Client: What is the target, and where does the binder sit?

Consultant: It is a bacterial protein with a peptidase M14 carboxypeptidase A domain. The site combines a strand near its N-terminus with the neighbouring C-terminal helix. Structures and binding outcomes here are all computed, with each verdict drawn from a prediction of the interface rather than a measurement.

Client: These are the sequences.

Target: MAKIQPGLTLNLHEYGGDAFWFSARHQRGDDDQIWEQHMTDQMILAVAQSGAKLAPADYLPGSFFTRGERGVFWLDAQKRGEGLNLADFAANRYGPSFTIETGMQASFEHRGRVAMLAAQAAVTVFEQRYAS

Starting 66-residue minibinder: PRRTVLRNEPVTVDGEPRYRVTAEVPPPPVLTLIAEDDPRRVVEASNGRAAEMLVPGRHTLILRRP

The predicted pose of the binder on its target:
Amino acid sequence: MAKIQPGLTLNLHEYGGDAFWFSARHQRGDDDQIWEQHMTDQMILAVAQSGAKLAPADYLPGSFFTRGERGVFWLDAQKRGEGLNLADFAANRYGPSFTIETGMQASFEHRGRVAMLAAQAAVTVFEQRYAS
Amino acid sequence: PRRTVLRNEPVTVDGEPRYRVTAEVPPPPVLTLIAEDDPRRVVEASNGRAAEMLVPGRHTLILRRP
Repeated sequence: MAKIQPGLTLNLHEYGGDAFWFSARHQRGDDDQIWEQHMTDQMILAVAQSGAKLAPADYLPGSFFTRGERGVFWLDAQKRGEGLNLADFAANRYGPSFTIETGMQASFEHRGRVAMLAAQAAVTVFEQRYAS
Repeated sequence: PRRTVLRNEPVTVDGEPRYRVTAEVPPPPVLTLIAEDDPRRVVEASNGRAAEMLVPGRHTLILRRP
């Protein structure tokens, strides 16, 4: 009975900028990677349709990320040493884990609405994978 | 038969901005809300139950299998 299913972790953060982005953490299995990519695609689509400003692919400097795409920055949680946090722990132990960053230059209401649109998209895809 | 529905409503609690986050979660999975400024406050929604929590802008949502 106890088929272990990956959990979904969404860490909602705020930062001092003006654009929306989130970080995603690489999953290892082919099937897990396909579903995680689907989650990120749907999250970005939802945010873009809201009219919120998505960060460009080169928004963040440095080698912390394996790659950047519009609105999403991918990282390897196993190789991160600094600031190991719940998001990295969840990705290493359970399943997909995203850190959503809303820019504080937008109003508190706008940030919450956009973050929840992204969260709802991720949850919807998660349920599609594990429904029934 | 329903899917999880998340809602967010900005409110003011004791002069501080908060979100009223509401989750309606069908069985399975189980959704867990964790307030960032009080990691001991955990609210779970599961088995068709709704859950509500007042959280700061920084908070965590977890979906888990029962």

The first candidate is R3Y. The binder's Arg3, in a loop, only grazes the target's Thr124 and Glu127.

Consultant: It ranks about the same. Tyrosine lies against the target's Glu127 and Gln128 without evident benefit, so we keep the starting design.

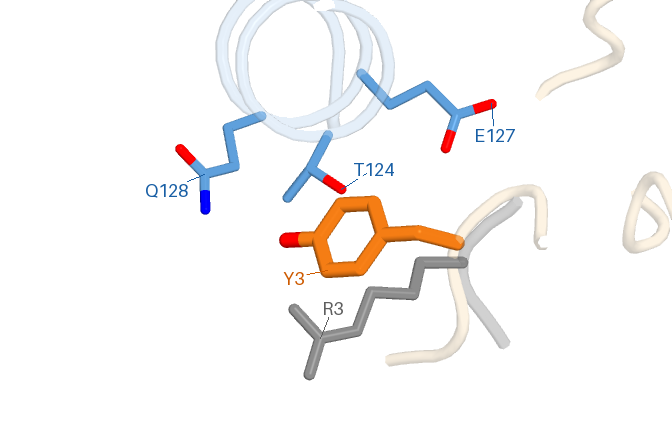
R3Y beside target Thr124, Glu127 and Gln128, with the old side chain gray, the new one orange and target residues blue. These views use one predicted model apiece and draw its polar contacts as dashes; some don't hold up in repeat predictions, and the text doesn't count them.

Client: What about L61N? The binder's Leu61 pairs its strand backbone with target Leu10 and packs against Leu10 and Leu12.

Consultant: It is predicted to bind far worse, and no reliable pose emerges. A polar amide probably suits those greasy leucines poorly.

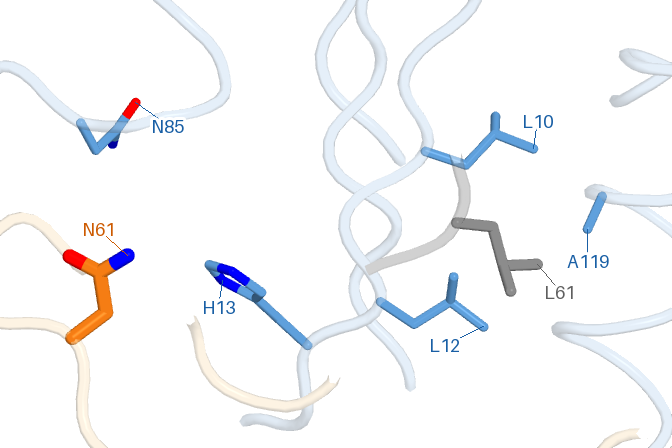
L61N laid onto the earlier pose, with target Leu10, Leu12 and Ala119.

Client: And Y19I? Tyr19, on a binder strand, rests on target Phe108 and Gly112 and hydrogen-bonds to their backbones.

Consultant: The predicted effect is strongly negative. Isoleucine keeps only the Phe108 contact, likely because it lacks tyrosine's reach and hydroxyl.

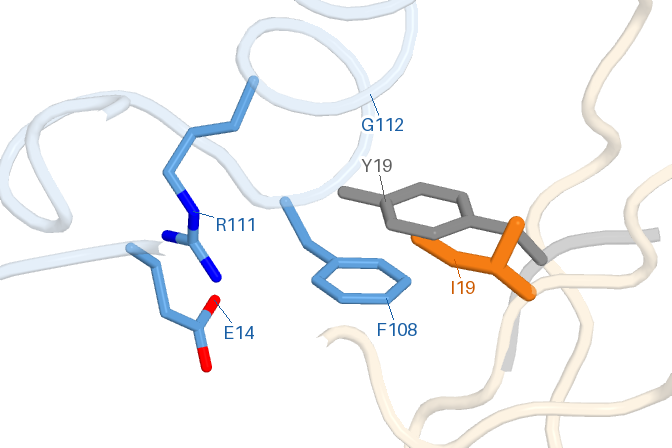
Y19I with target Phe108, Arg111 and Gly112.

Client: Suppose Y19K comes with V21K, replacing that tyrosine and a strand valine that touches target Met116?

Consultant: That is a far poorer predicted binder, with no dependable placement. Charges probably fit this largely nonpolar surface badly, though the mutations' effects cannot be separated.

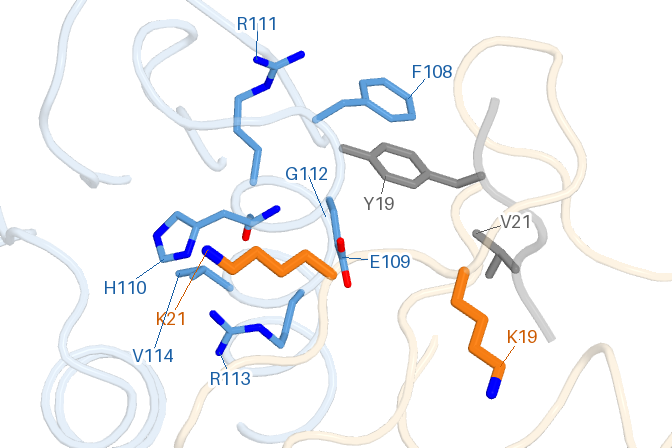
Y19K and V21K laid onto the earlier pose, near target Phe108, Gly112 and Arg113.

Client: How does L61V fare, replacing the leucine that meets target Leu10 and Leu12?

Consultant: It ranks level, so leucine stays. Valine loses Leu12 but retains the backbone pairing and packing with Leu10. A smaller hydrophobic residue that favors strands seems sufficient.

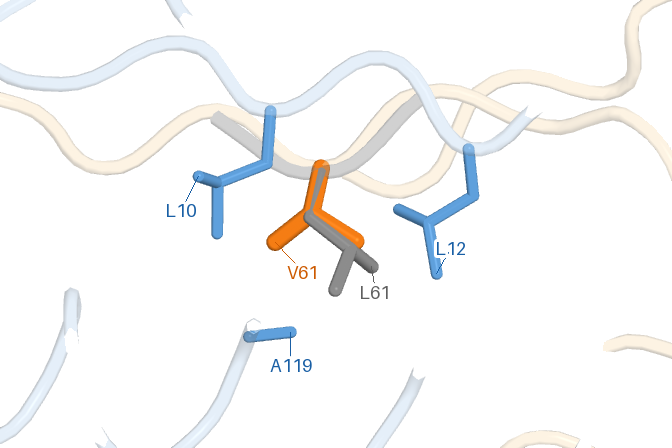
L61V with target Leu10, Leu12 and Ala119.

Client: Next is L6F. The binder's Leu6, in its first strand, sits on target Met116 and Ala119, with its backbone bonded to Gln120.

Consultant: It is predicted to bind more weakly. Phenylalanine keeps those contacts and adds packing on Gln120 and Val123, so contacts alone don't explain the drop. The ring may be too bulky.

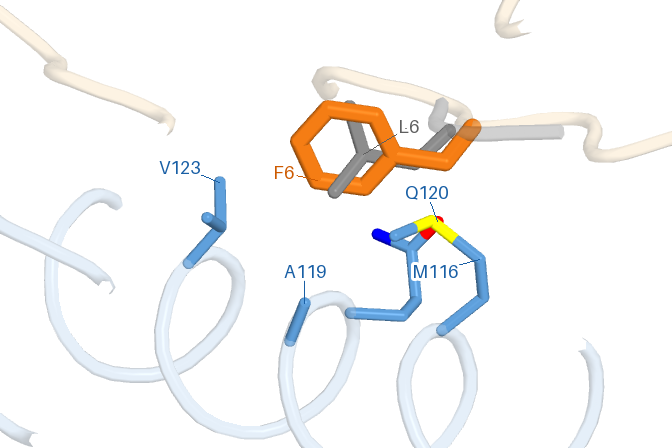
L6F with target Met116, Ala119, Gln120 and Val123.

Client: What about L6V, at that same spot over target Met116 and Ala119?

Consultant: Predicted binding is essentially unchanged, and we keep leucine. Valine covers both residues plus Gln120 and holds the backbone bond, apparently filling the space adequately.

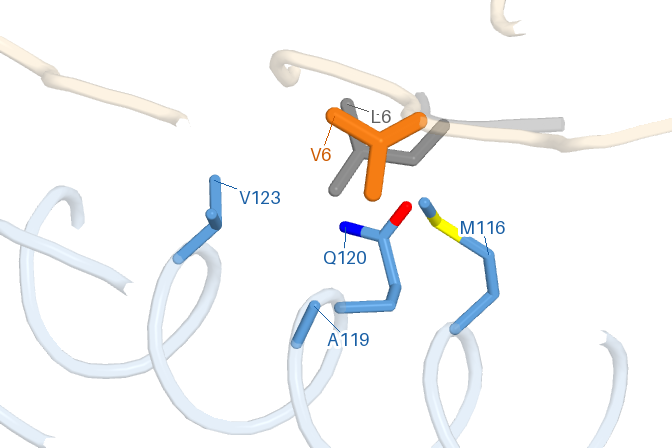
L6V with target Met116, Ala119, Gln120 and Val123.

Client: And L61P, where the binder's leucine pairs with target Leu10?

Consultant: It ranks far worse, without a trustworthy pose. Proline has no backbone amide hydrogen to donate, so it probably disrupts the strand pairing.

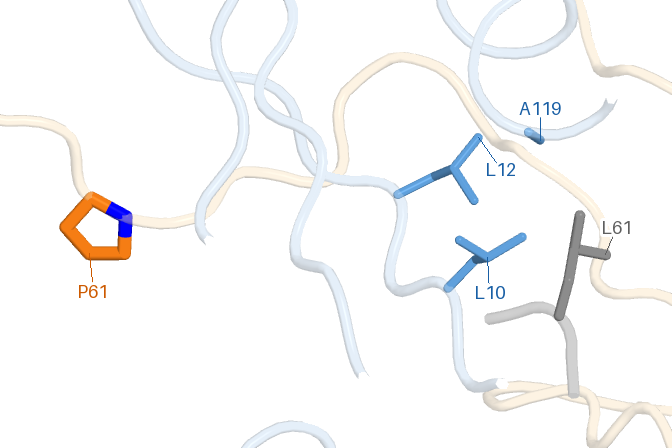
L61P laid onto the earlier pose, with target Leu10, Leu12 and Ala119.

Client: What does P26K do? That binder loop proline just brushes target Glu127.

Consultant: The predicted effect is neutral. Lysine also hardly reaches Glu127 and forms no salt bridge despite its opposite charge. The starting design remains the best design so far.

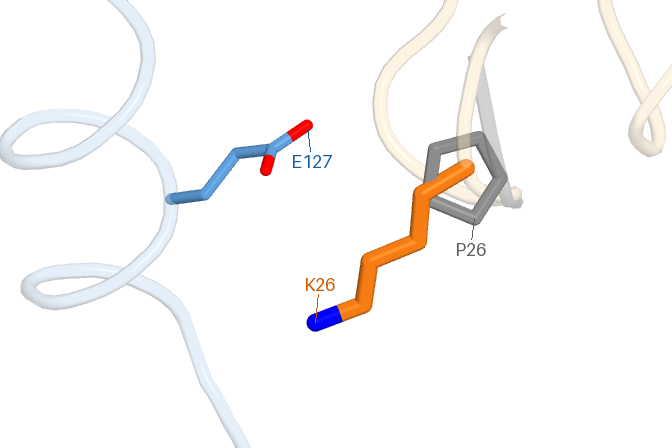
P26K near target Glu127.

Client: Then L63A? The binder's Leu63 pairs its strand backbone with target Leu8 and leans on Phe126.

Consultant: It is predicted to bind better and becomes the best design so far. Alanine preserves both contacts and also packs against Leu8. Its small size may let the strands settle closer.

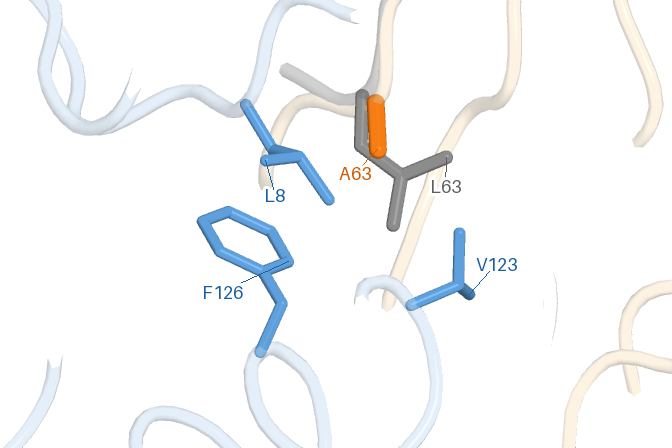
L63A with target Leu8, Val123 and Phe126.

Client: On that design, what about R65S? Arg65, in the binder's tail, lies against target Tyr130 and hydrogen-bonds to its backbone.

Consultant: It ranks about the same and isn't kept. Serine still touches Tyr130 and gains packing and backbone pairing with target Pro6, perhaps offsetting the lost bond.

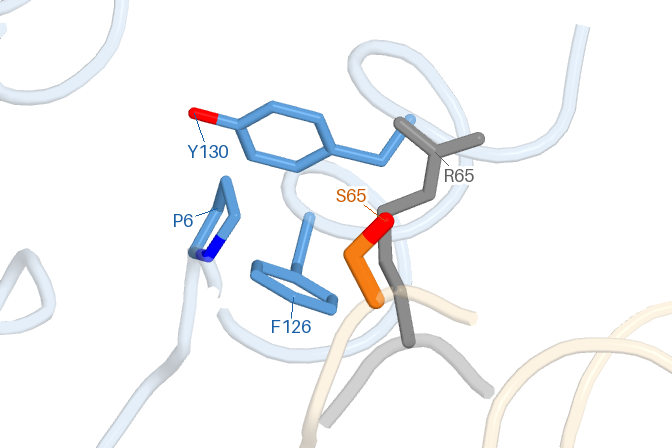
R65S with target Pro6, Phe126 and Tyr130.

Client: How about L61Q, replacing the leucine paired with target Leu10?

Consultant: It is predicted to bind far more weakly. The binder shifts, and glutamine only skims target Thr9 and Leu10, losing the backbone pairing. As with asparagine, polarity is the likely problem.

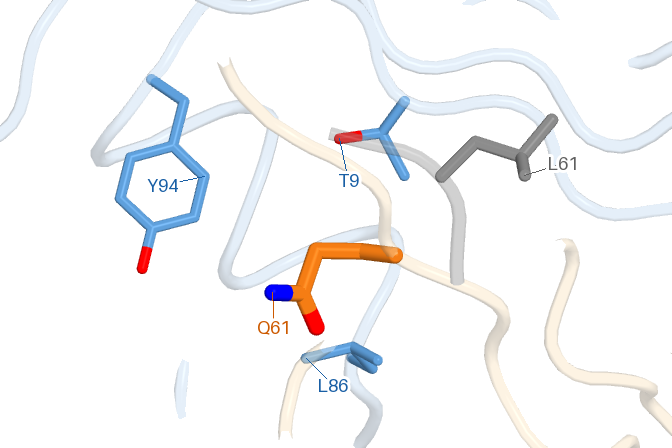
L61Q with the old binder laid onto the new pose, near target Thr9, Leu86 and Tyr94.

Client: And R65L, replacing the arginine against target Tyr130?

Consultant: The predicted effect is positive, so it joins L63A in the best design so far. Leucine gives up the hydrogen bond but still packs on Tyr130, while the binder's Pro28 gains contact with target Ala131. A hydrophobic side chain plausibly suits this aromatic patch better.

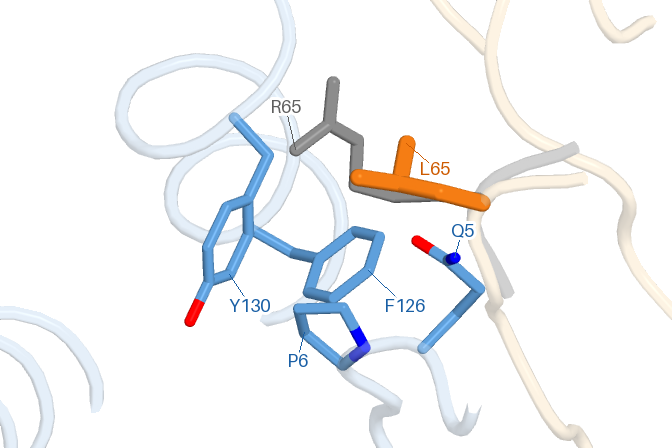
R65L with target Pro6, Phe126 and Tyr130.

Client: What about E16R with P26A? Neither the binder's strand residue Glu16 nor its loop residue Pro26 steadily touches the target now.

Consultant: This is a better predicted binder, and both mutations carry forward. Arg16 makes no steady contact and Ala26 only grazes target Glu127, but the binder's Pro29 now rests on Phe126. The loop may settle differently, though neither mutation can be credited alone.

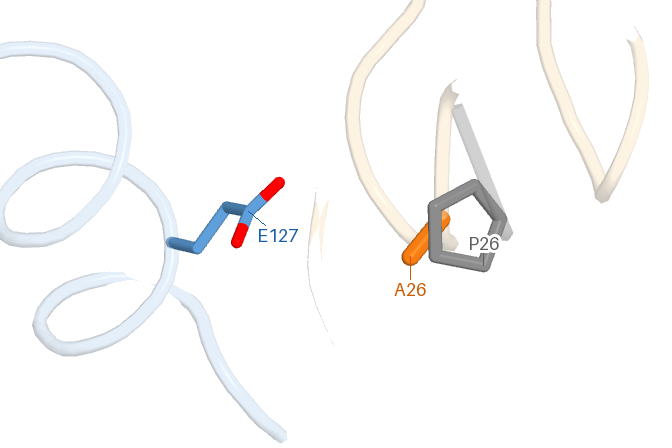
P26A near target Glu127.

Client: Next is T4M. The binder's loop residue Thr4 packs on target Val123 and bonds through its backbone to Gln120 and Glu127, with its side chain also hydrogen-bonding to Glu127.

Consultant: It ranks worse. Methionine keeps the Gln120 bond and touches Val123 and Glu127, but loses its bonds to Glu127. The binder's Pro29 also loses its packing. Threonine's hydroxyl probably helps organize this corner.

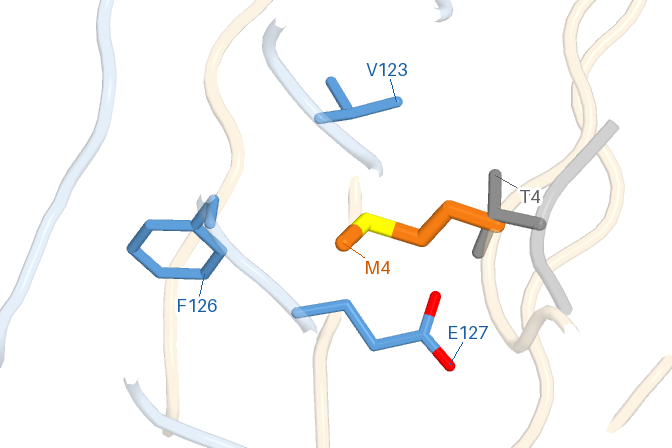
T4M with target Val123, Phe126 and Glu127.

Client: And L6A? The binder's Leu6 currently covers target Met116, Ala119 and Gln120.

Consultant: It is predicted to bind far worse. Alanine retains the backbone bond but packs only on Met116. Taken with the valine and phenylalanine results, this suggests a space sized for a medium aliphatic side chain.

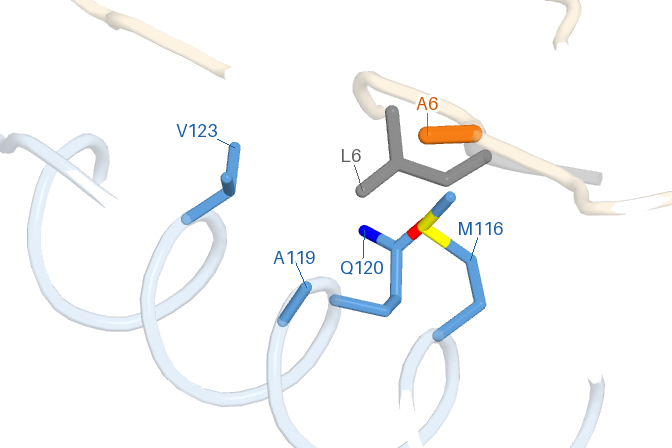
L6A with target Met116, Ala119, Gln120 and Val123.

Client: What of N8E with V21I? Both binder strand residues touch target Met116, and Asn8 also packs on Gly112 and hydrogen-bonds to its backbone.

Consultant: The predicted effect is negative. Isoleucine still meets Met116, and glutamate touches Gly112, Arg113 and Met116, but the hydrogen bond disappears. Losing asparagine's donor may matter, though the extra bulk at position 21 could too.

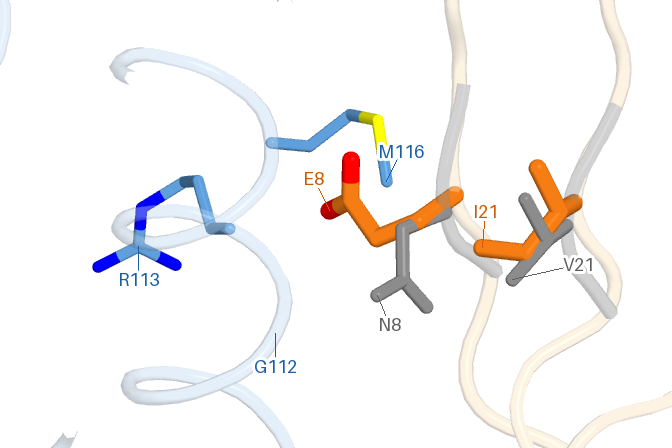
N8E and V21I with target Gly112, Arg113 and Met116.

Client: And P29K? The binder's loop residue Pro29 rests on target Phe126 and Glu127.

Consultant: It is a poorer predicted binder. Lysine touches only Glu127, without a salt bridge. Proline's compact ring likely suits Phe126 better and steadies the loop.

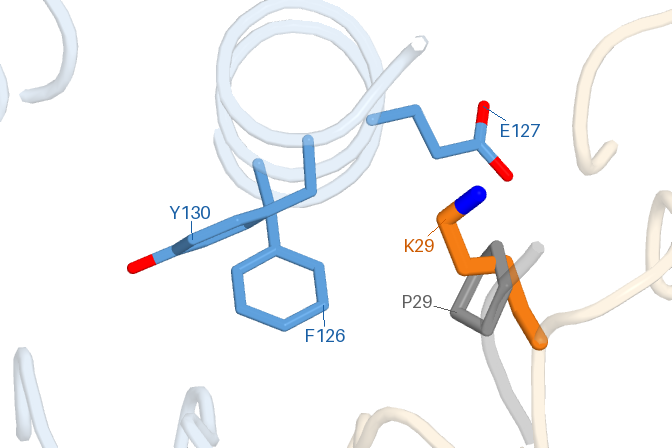
P29K with target Phe126, Glu127 and Tyr130.

Client: Which design is best overall?

Consultant: The one carrying E16R, P26A, L63A and R65L, which is predicted to bind far better than the start.

Its sequence: PRRTVLRNEPVTVDGRPRYRVTAEVAPPPVLTLIAEDDPRRVVEASNGRAAEMLVPGRHTLIARLP

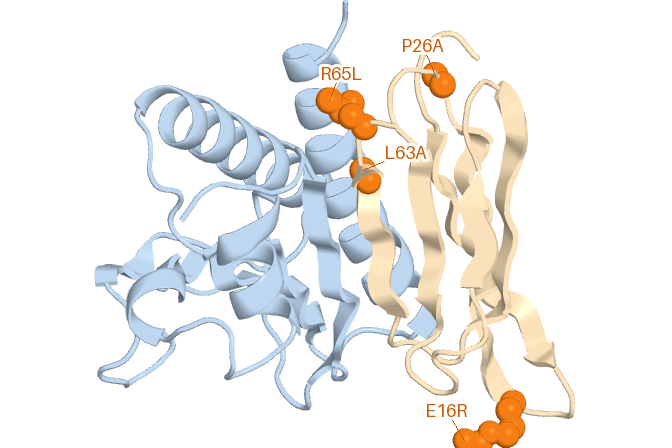
The final complex, with the target pale blue, the binder pale orange and side chains that differ from the start as orange spheres.

Client: So what does this target want from a binder?

Consultant: The predictions favor a strand whose positions 59, 61, 63 and 65 pair backbones with target Leu12, Leu10, Leu8 and Pro6. Along it, they prefer leucine or valine at 61, a small alanine at 63, and leucine at 65 against Phe126 and Tyr130.

Facing the target's helix, they favor the binder's Tyr19 at Phe108 and Gly112, leucine or valine at position 6 over Met116 and Ala119, Thr4 bonded to Glu127, and Pro29 on Phe126. Asn8 and Val21 also look worth keeping, though they were changed only in paired mutations.

They disfavor polar amides or proline at binder position 61, very small or bulky aromatic residues at 6, and giving up the hydroxyl-bearing residues at 4 and 19. Lysines near target Glu127 bring no predicted gain, and extra contacts help little unless the side chain fits.